Student: The target is a transglycosylase SLT domain-containing protein from Aspergillus: MKLSHTAILLFTIFQSSLAIPEKRADDPATIAAIKVMAHRMVKNGESYNCLAAIIDRQSGWDYEAKNPSSGAYGLFQAYPPDRMASAGGDWKTNPETQLEWGLDYIRSRHRTACAAWKTLKETGSW

The starting nanobody, numbered sequentially along its chain, is: QVQLQESGGGLVQAGGSLRLSCAASGNTSIINSTGWYRQAPGKEREFVAAIVSSGRTSYADSVKGRFTISRDNAKNTVYLQMNSLKPEDTAVYYCASGGATYWGQGTQVTVSS

Computed backbone of the complex, before any changes:
């Protein structure tokens, strides 16, 4: 009877599956929570849909996304990434800080999210 | 357009205090967050402190407990109160707003031993 060898193999496979938490930033529940957060942070007259399109294009909602060549980072692929510190020092690990920064950047540079989205679609940068 | 102007820098002995000001002018209604950064000669620019529109504040570990950031909306001015200054705090201090779209020209802080 080889039930003990089968149990060892199942235990090994199960332990490998428990390493899943290493991809928490792109976990669907995490992304859903960030989308809710972003929706609450837009003001009357601002477009969530255009903001969401930018974030989706830039990072796929992965707040730890990093361009290995330039170092562009987070939901908006901010560059240089330390610009996000103007909205808080925890920008590497706090998607709310990244959202706060992105909204400030959009209002300052493009005035509206939909203008920013248009620029990104047409030129590949924003 | 927004213009930022820092003031309040200078020479101070270790253990002393300074208050920096970041006065904003122009279309200030688009400003939500303001951050302070500093850069010492030969070093990279580093984060010091930030304040967002809600009043939430954030500090670098190296200044926590010694520096306080605050805002006066009526004057469109953000302050950095720096207490218990150390020679290691010597740098040019910059404020930035609009997602670091707008920067002041900087104010020198020199802390002598």
């Amino acid at each position: 009877m080889k039930l003990s060898h089968t149990a060892i193999l199942l235990f090994t496979i199960f332990q490998s599956s428990l390493a899943i938490p290493e991809k928490r930033a792109d976990d669907p529940a995490t992304i859903a929570a960030i989308k809710v957060m972003a929706h609450r942070m837009v003001k009357n007259g601002e477009s969530y849909n255009c903001l969401a399109a930018i974030i989706d294009r830039q990072s796929g909602w992965d707040y730890e996304a990093k361009n290995p060549s330039s170092g562009a980072y987070g939901l908006f692929q901010a560059y240089p990434p330390d610009r996000m510190a103007s909205a808080g020092g925890d920008w590497k690990t706090n998607p709310e800080t990244q959202l706060e920064w992105g909204l400030d950047y959009i209002r300052s540079r493009h005035r509206t999210a939909c203008a920013a989205w248009k620029t990104l679609k047409e030129t590949g940068s924003w | 357009q927004v213009q930022l102007q820092e003031s309040g820098g200078g020479l101070v002995q270790a253990g002393g205090s300074l208050r920096l000001s970041c006065a904003a002018s122009g279309n200030t209604s688009i400003i939500n967050s303001t951050g302070w950064y500093r850069q010492a000669p030969g070093k990279e620019r580093e984060f010091v402190a930030a304040i967002v529109s809600s009043g939430r504040t954030s500090y670098a570990d190296s200044v926590k407990g010694r520096f306080t950031i605050s805002r006066d909306n009526a004057k469109n001015t953000v302050y950095l109160q720096m207490n218990s200054l150390k020679p290691e705090d010597t740098a040019v201090y910059y404020c930035a707003s609009g997602g670091a779209t707008y920067w002041g020209q900087g104010t020198q802080v020199t802390v002598s031993s």

Tutor: All structures and changes in binding here come from computation, not measurement.

Student: The first candidate makes replacements S29A and N32D in the binder's CDR1. Ser29 has no steady contact, while Asn32 hydrogen-bonds to target Asp104. Does the pair sacrifice binding strength?

Tutor: Yes, predicted strength falls sharply, and no reliable pose emerges. Asp32 may repel target Asp104, though neither replacement is isolated.

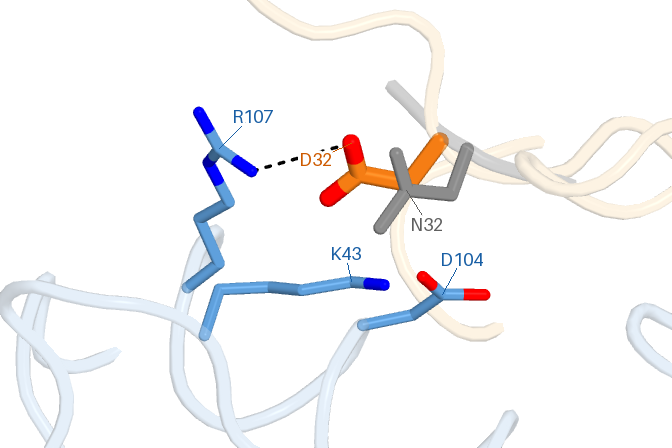
N32D is shown with target Lys43, Asp104 and Arg107, with the old side chain gray, the new orange and the target blue. These views use one predicted model apiece and draw its polar contacts as dashes; the description keeps to bonds found in a majority of the models.

Student: Binder Thr34 grazes target Ser86, and binder Tyr102 rests against target Ser108, hydrogen-bonding to its backbone. Is T34A with Y102D an upgrade or a downgrade?

Tutor: A large predicted downgrade, with no dependable pose. Losing the aromatic ring could explain it, but T34A may contribute.

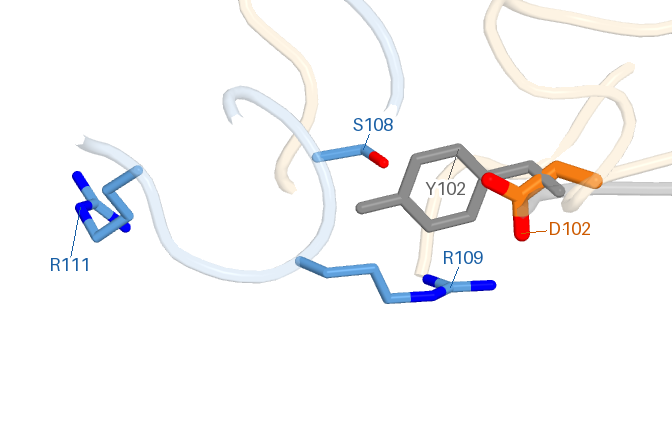
Y102D is shown with target Ser108, Arg109 and Arg111.

Student: In CDR2, Ser58 lies against target Gly88 and hydrogen-bonds to the Gly89 backbone. Is binding up, down or flat after S58T?

Tutor: Up, in the prediction, making this the reference, the design we build on. Thr58 keeps both contacts. Binder Ser33 gains a hydrogen bond to target Ser86's backbone, and binder Arg56 a salt bridge to target Asp90. Threonine's branching may steady the strand while retaining the hydroxyl.

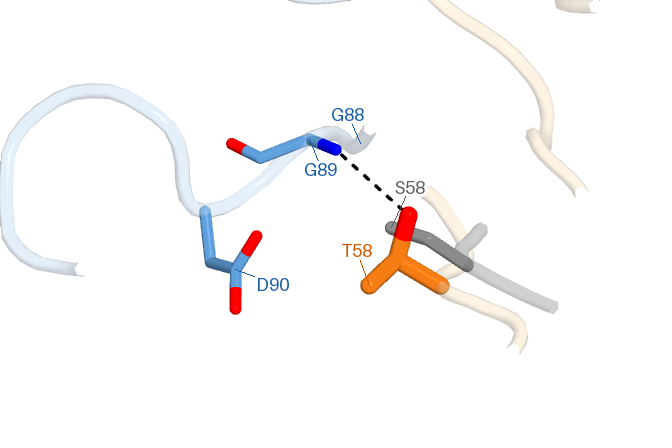
S58T is shown with target Gly88, Gly89 and Asp90.

Student: Gly98 in CDR3 just brushes target Asp104, Tyr105 and Ser108. Does G98I sacrifice strength?

Tutor: Yes, the predicted loss is large, and the binder's placement becomes uncertain. Isoleucine probably lacks room against this target helix.

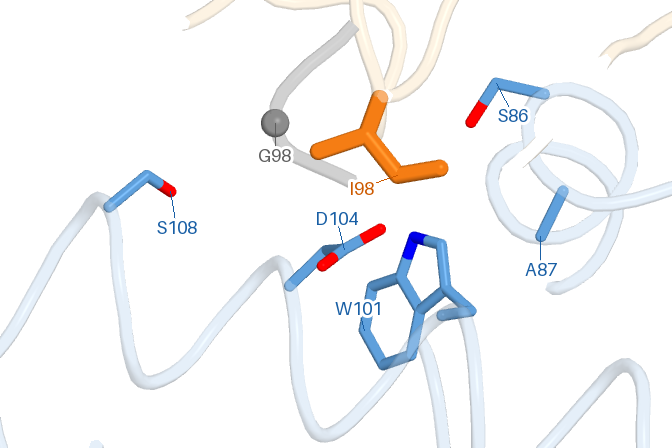
G98I is shown with target Trp101, Asp104 and Ser108.

Student: CDR2's Arg56 pairs with target Asp90 and hydrogen-bonds to target Thr97. Is R56D an upgrade or a downgrade?

Tutor: A steep computed downgrade, without a trustworthy pose. Reversing the charge likely turns attraction to Asp90 into repulsion.

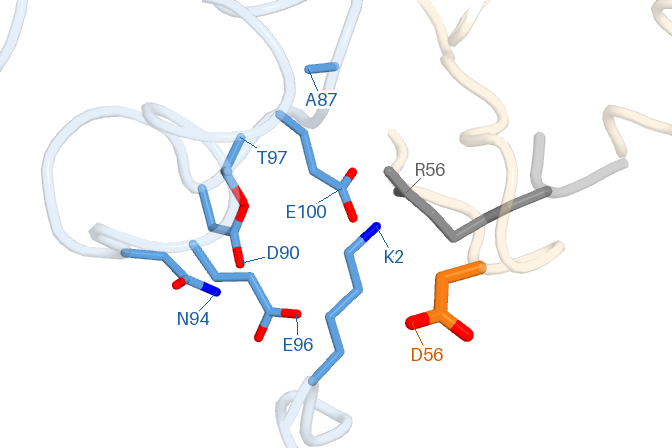
R56D is shown with target Asp90, Glu96 and Thr97.

Student: CDR3's Thr101 sits against target Ser108. Up, down or flat after T101Y?

Tutor: Predicted binding is up, and this becomes the reference. Tyr101 spreads across target Tyr105, Ser108 and Arg109. The ring's broader coverage plausibly outweighs a lost hydrogen bond between binder Asn32 and target Glu100.

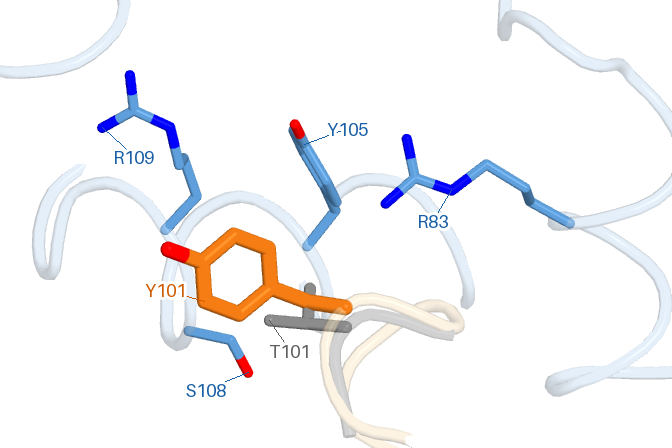
T101Y is shown with target Arg83, Tyr105, Ser108 and Arg109.

Student: Ala100 in CDR3 nestles against target Arg83, and its backbone hydrogen-bonds to target Arg83 and Ser86. Does A100Q cost strength?

Tutor: Yes, modelled binding is far weaker, with no convincing pose. A longer side chain may prevent that close backbone approach.

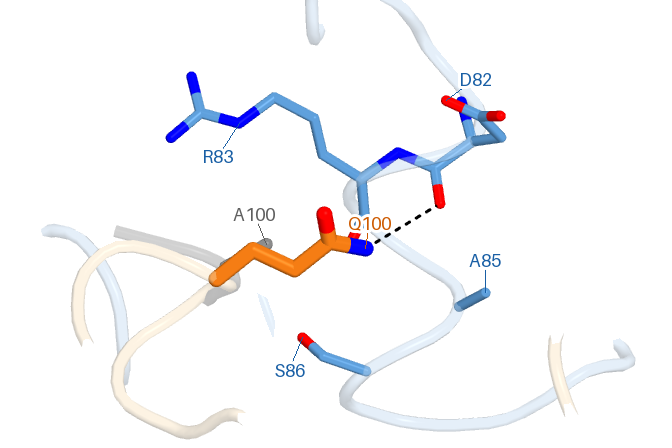
A100Q is shown with target Asp82, Arg83, Ala85 and Ser86.

Student: Y101N removes the binder's ring from target Tyr105, Ser108 and Arg109. Upgrade or downgrade?

Tutor: A large predicted downgrade. Asn101 hydrogen-bonds to target Arg83 and Ser108, but despite some gains elsewhere, binder Tyr37 loses its bonds to the target backbone at Asp82 and Arg83, and binder Arg45 its salt bridge to Asp82. Polar contacts seem a poor substitute for the ring's packing.

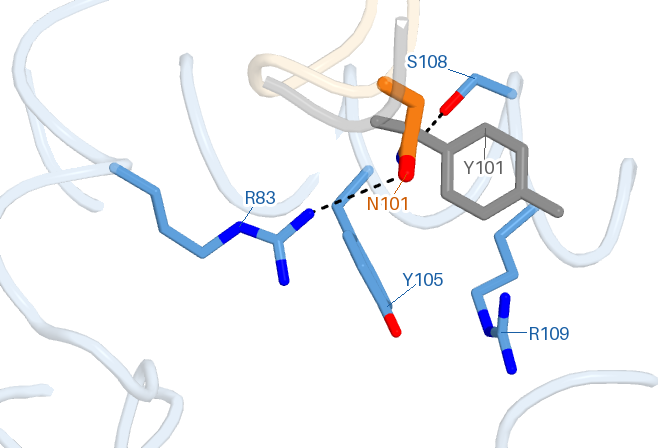
Y101N is shown with target Arg83, Tyr105, Ser108 and Arg109.

Student: G98H puts histidine where the binder's glycine skims target Asp104, Tyr105 and Ser108. Up, down or flat?

Tutor: Far down, by prediction, with no settled pose. Histidine is more polar than isoleucine, so their shared bulk is the likelier problem.

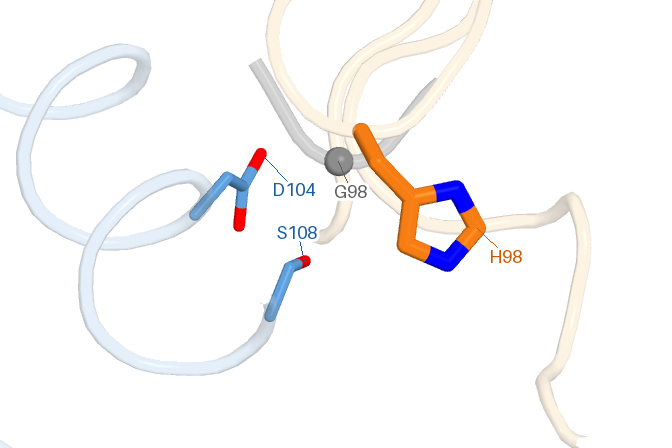
G98H is shown with target Asp104 and Ser108.

Student: A100K adds a positive charge where binder Ala100 meets target Arg83 and Ser86. Is strength sacrificed?

Tutor: Yes, heavily in the prediction, and the pose is uncertain. Lysine might repel Arg83, but neutral glutamine also fares badly, suggesting crowding.

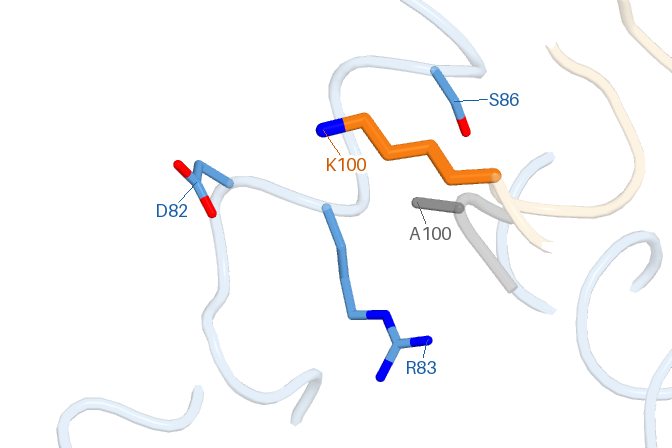
A100K is shown with target Asp82, Arg83 and Ser86.

Student: Binder Asn32 hydrogen-bonds to target Asp104, and CDR2's Val52 leans on target Ala87. Is N32S with V52Q an upgrade or a downgrade?

Tutor: A predicted upgrade, and both join the reference. Ser32 bonds to Asp104 through backbone and side chain. Gln52 hydrogen-bonds to target Thr97 and the Ala87 backbone, and lies against target Glu100. Binder Ser33 and Ser53 gain bonds to Glu100, though Ser33 gives up one to Asp104. This wider polar network probably suits the acidic helix, but neither replacement can be credited alone.

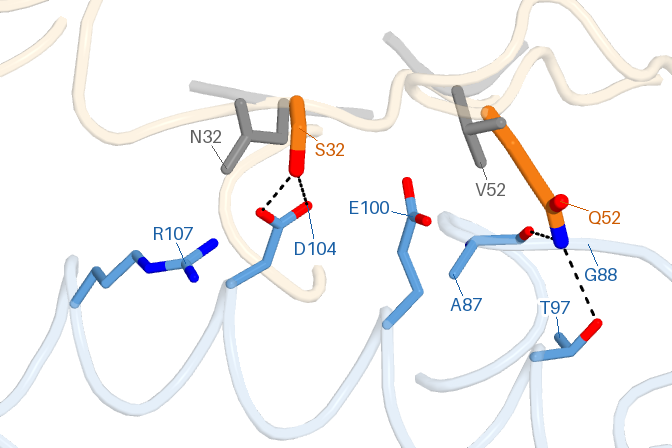
N32S and V52Q are shown with target Ala87, Thr97, Glu100 and Asp104.

Student: Q52H replaces that glutamine, which touches target Ala87, Thr97 and Glu100. Up, down or flat?

Tutor: About flat, as modelled, so Gln52 stays. His52 still lies against Glu100 but hydrogen-bonds to target Glu96, which also forms a salt bridge with binder Arg56. The new polar contacts may offset the lost ones.

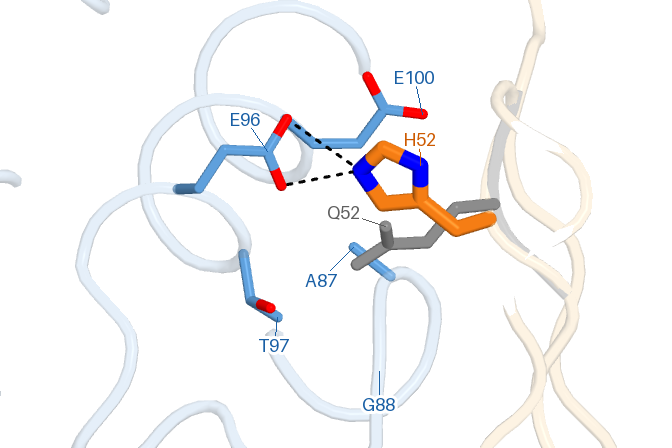
Q52H is shown with target Ala87, Glu96, Thr97 and Glu100.

Student: Binder Gly98 grazes target Asp104, Tyr105 and Ser108, while binder Gly99's backbone hydrogen-bonds to target Trp101. Does G98R with G99S sacrifice strength?

Tutor: Yes, expected strength drops steeply, leaving no credible pose. Crowding at 98 would fit again, although Ser99 could also disturb the loop.

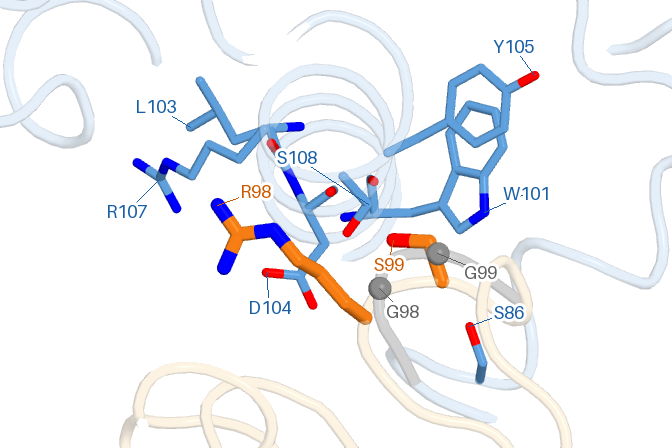
G98R and G99S are laid onto the reference's pose, with target Trp101, Asp104, Tyr105 and Ser108.

Student: CDR3's Ala96 lightly touches target Ser86, and Gly99 has that bond to target Trp101. Is A96L with G99S an upgrade or a downgrade?

Tutor: A major predicted downgrade. Leu96 presses against target Ala85 and Ser86, but the pose shifts. Ser99 lacks the Trp101 bond, and binder Ser32 loses its bonds to target Asp104, though other contacts form. Added bulk at either position may displace the binder.

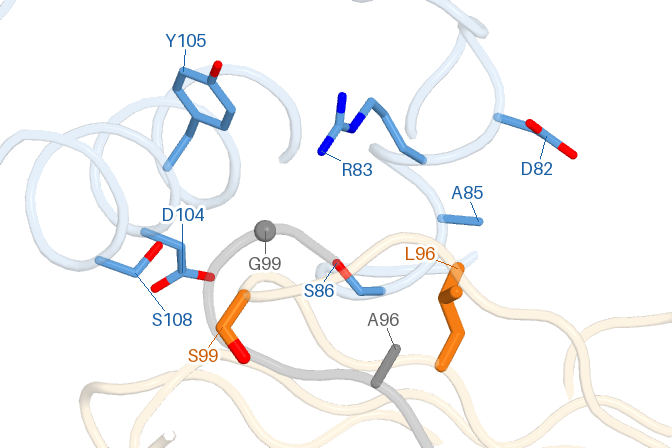
A96L and G99S are shown with target Ala85, Ser86, Asp104 and Ser108.

Student: CDR2's Ser53 hydrogen-bonds to target Glu100 through backbone and side chain. Up, down or flat after S53D?

Tutor: Predicted binding is roughly flat, so Ser53 remains. Asp53 keeps the backbone bond, and binder Phe47 gains contact with target Gly88. The hydroxyl appears dispensable, though the contacts don't explain why an acid is tolerated beside Glu100.

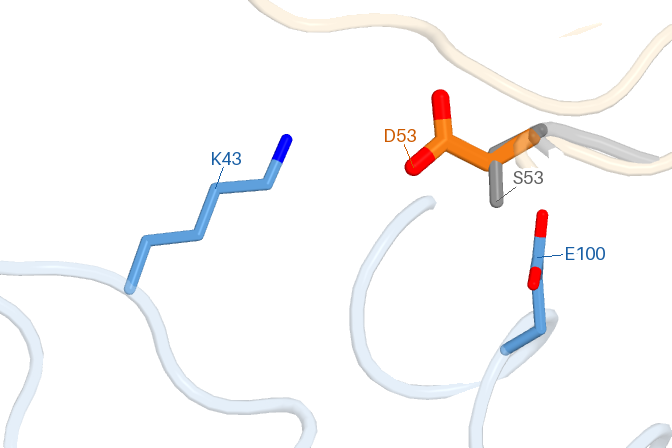
S53D is shown with target Lys43 and Glu100.

Student: CDR1's Gly35 bonds backbone to backbone with target Ser86, and binder Ser53 holds target Glu100. Does G35E with S53L sacrifice strength?

Tutor: Yes, a great deal by prediction, and no clear pose remains. Glutamate may obstruct the backbone pairing, but leucine's effect cannot be separated.

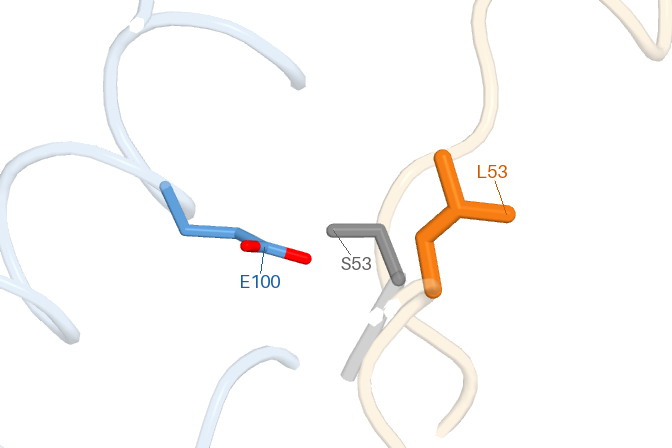
S53L is laid onto the reference's pose, with target Glu100.

Student: Binder Thr58 rests on target Gly88 and bonds to the Gly89 backbone. Is T58R an upgrade or a downgrade?

Tutor: A large computed downgrade. Arg58 touches Gly88 and forms a salt bridge with target Asp90, but loses the Gly89 bond. A short hydroxyl side chain apparently fits this loop better.

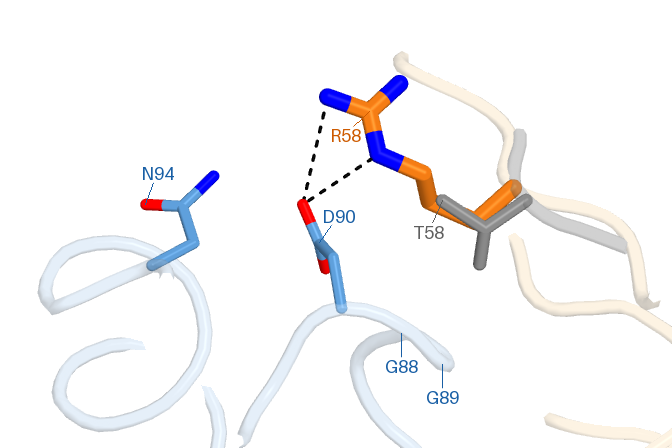
T58R is shown with target Gly88, Gly89, Asp90 and Asn94.

Student: Which design is best overall?

Tutor: The one carrying N32S, V52Q, S58T and T101Y, predicted to bind far better than the start: QVQLQESGGGLVQAGGSLRLSCAASGNTSIISSTGWYRQAPGKEREFVAAIQSSGRTTYADSVKGRFTISRDNAKNTVYLQMNSLKPEDTAVYYCASGGAYYWGQGTQVTVSS

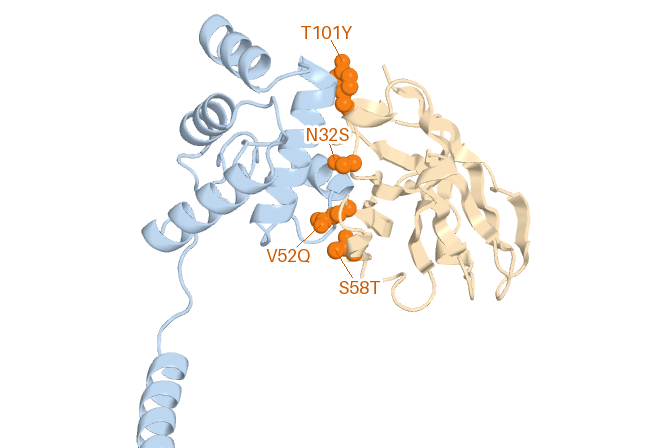
The final complex is shown with the target pale blue, the binder pale orange and the changed side chains as orange spheres.

Student: What does this target want from a binder?

Tutor: Along the target's helix, the predictions favor polar partners for Thr97, Glu100 and Asp104: binder Ser32 together with glutamine or histidine at 52, supported by Ser33 and the backbone of 53. Farther along, they favor aromatic packing, with binder Tyr101 covering target Tyr105, Ser108 and Arg109, and binder Tyr102 alongside.

For the target loop from Gly88 to Asp90, they favor threonine at binder position 58 and positively charged arginine at 56. The binder's framework Tyr37, Arg45 and Phe47, with Gly35's backbone, meet the target stretch around Asp82 to Ser86.

They disfavor larger side chains at binder Gly98 and Ala100, an acid at 56, arginine at 58 and asparagine at 101. Acids at 32, 35 and 102, or enlargement at 96 and 99, are suspect only from paired replacements. Overall, the predictions favor a close fit, whose loss an extra hydrogen bond or salt bridge may not repay.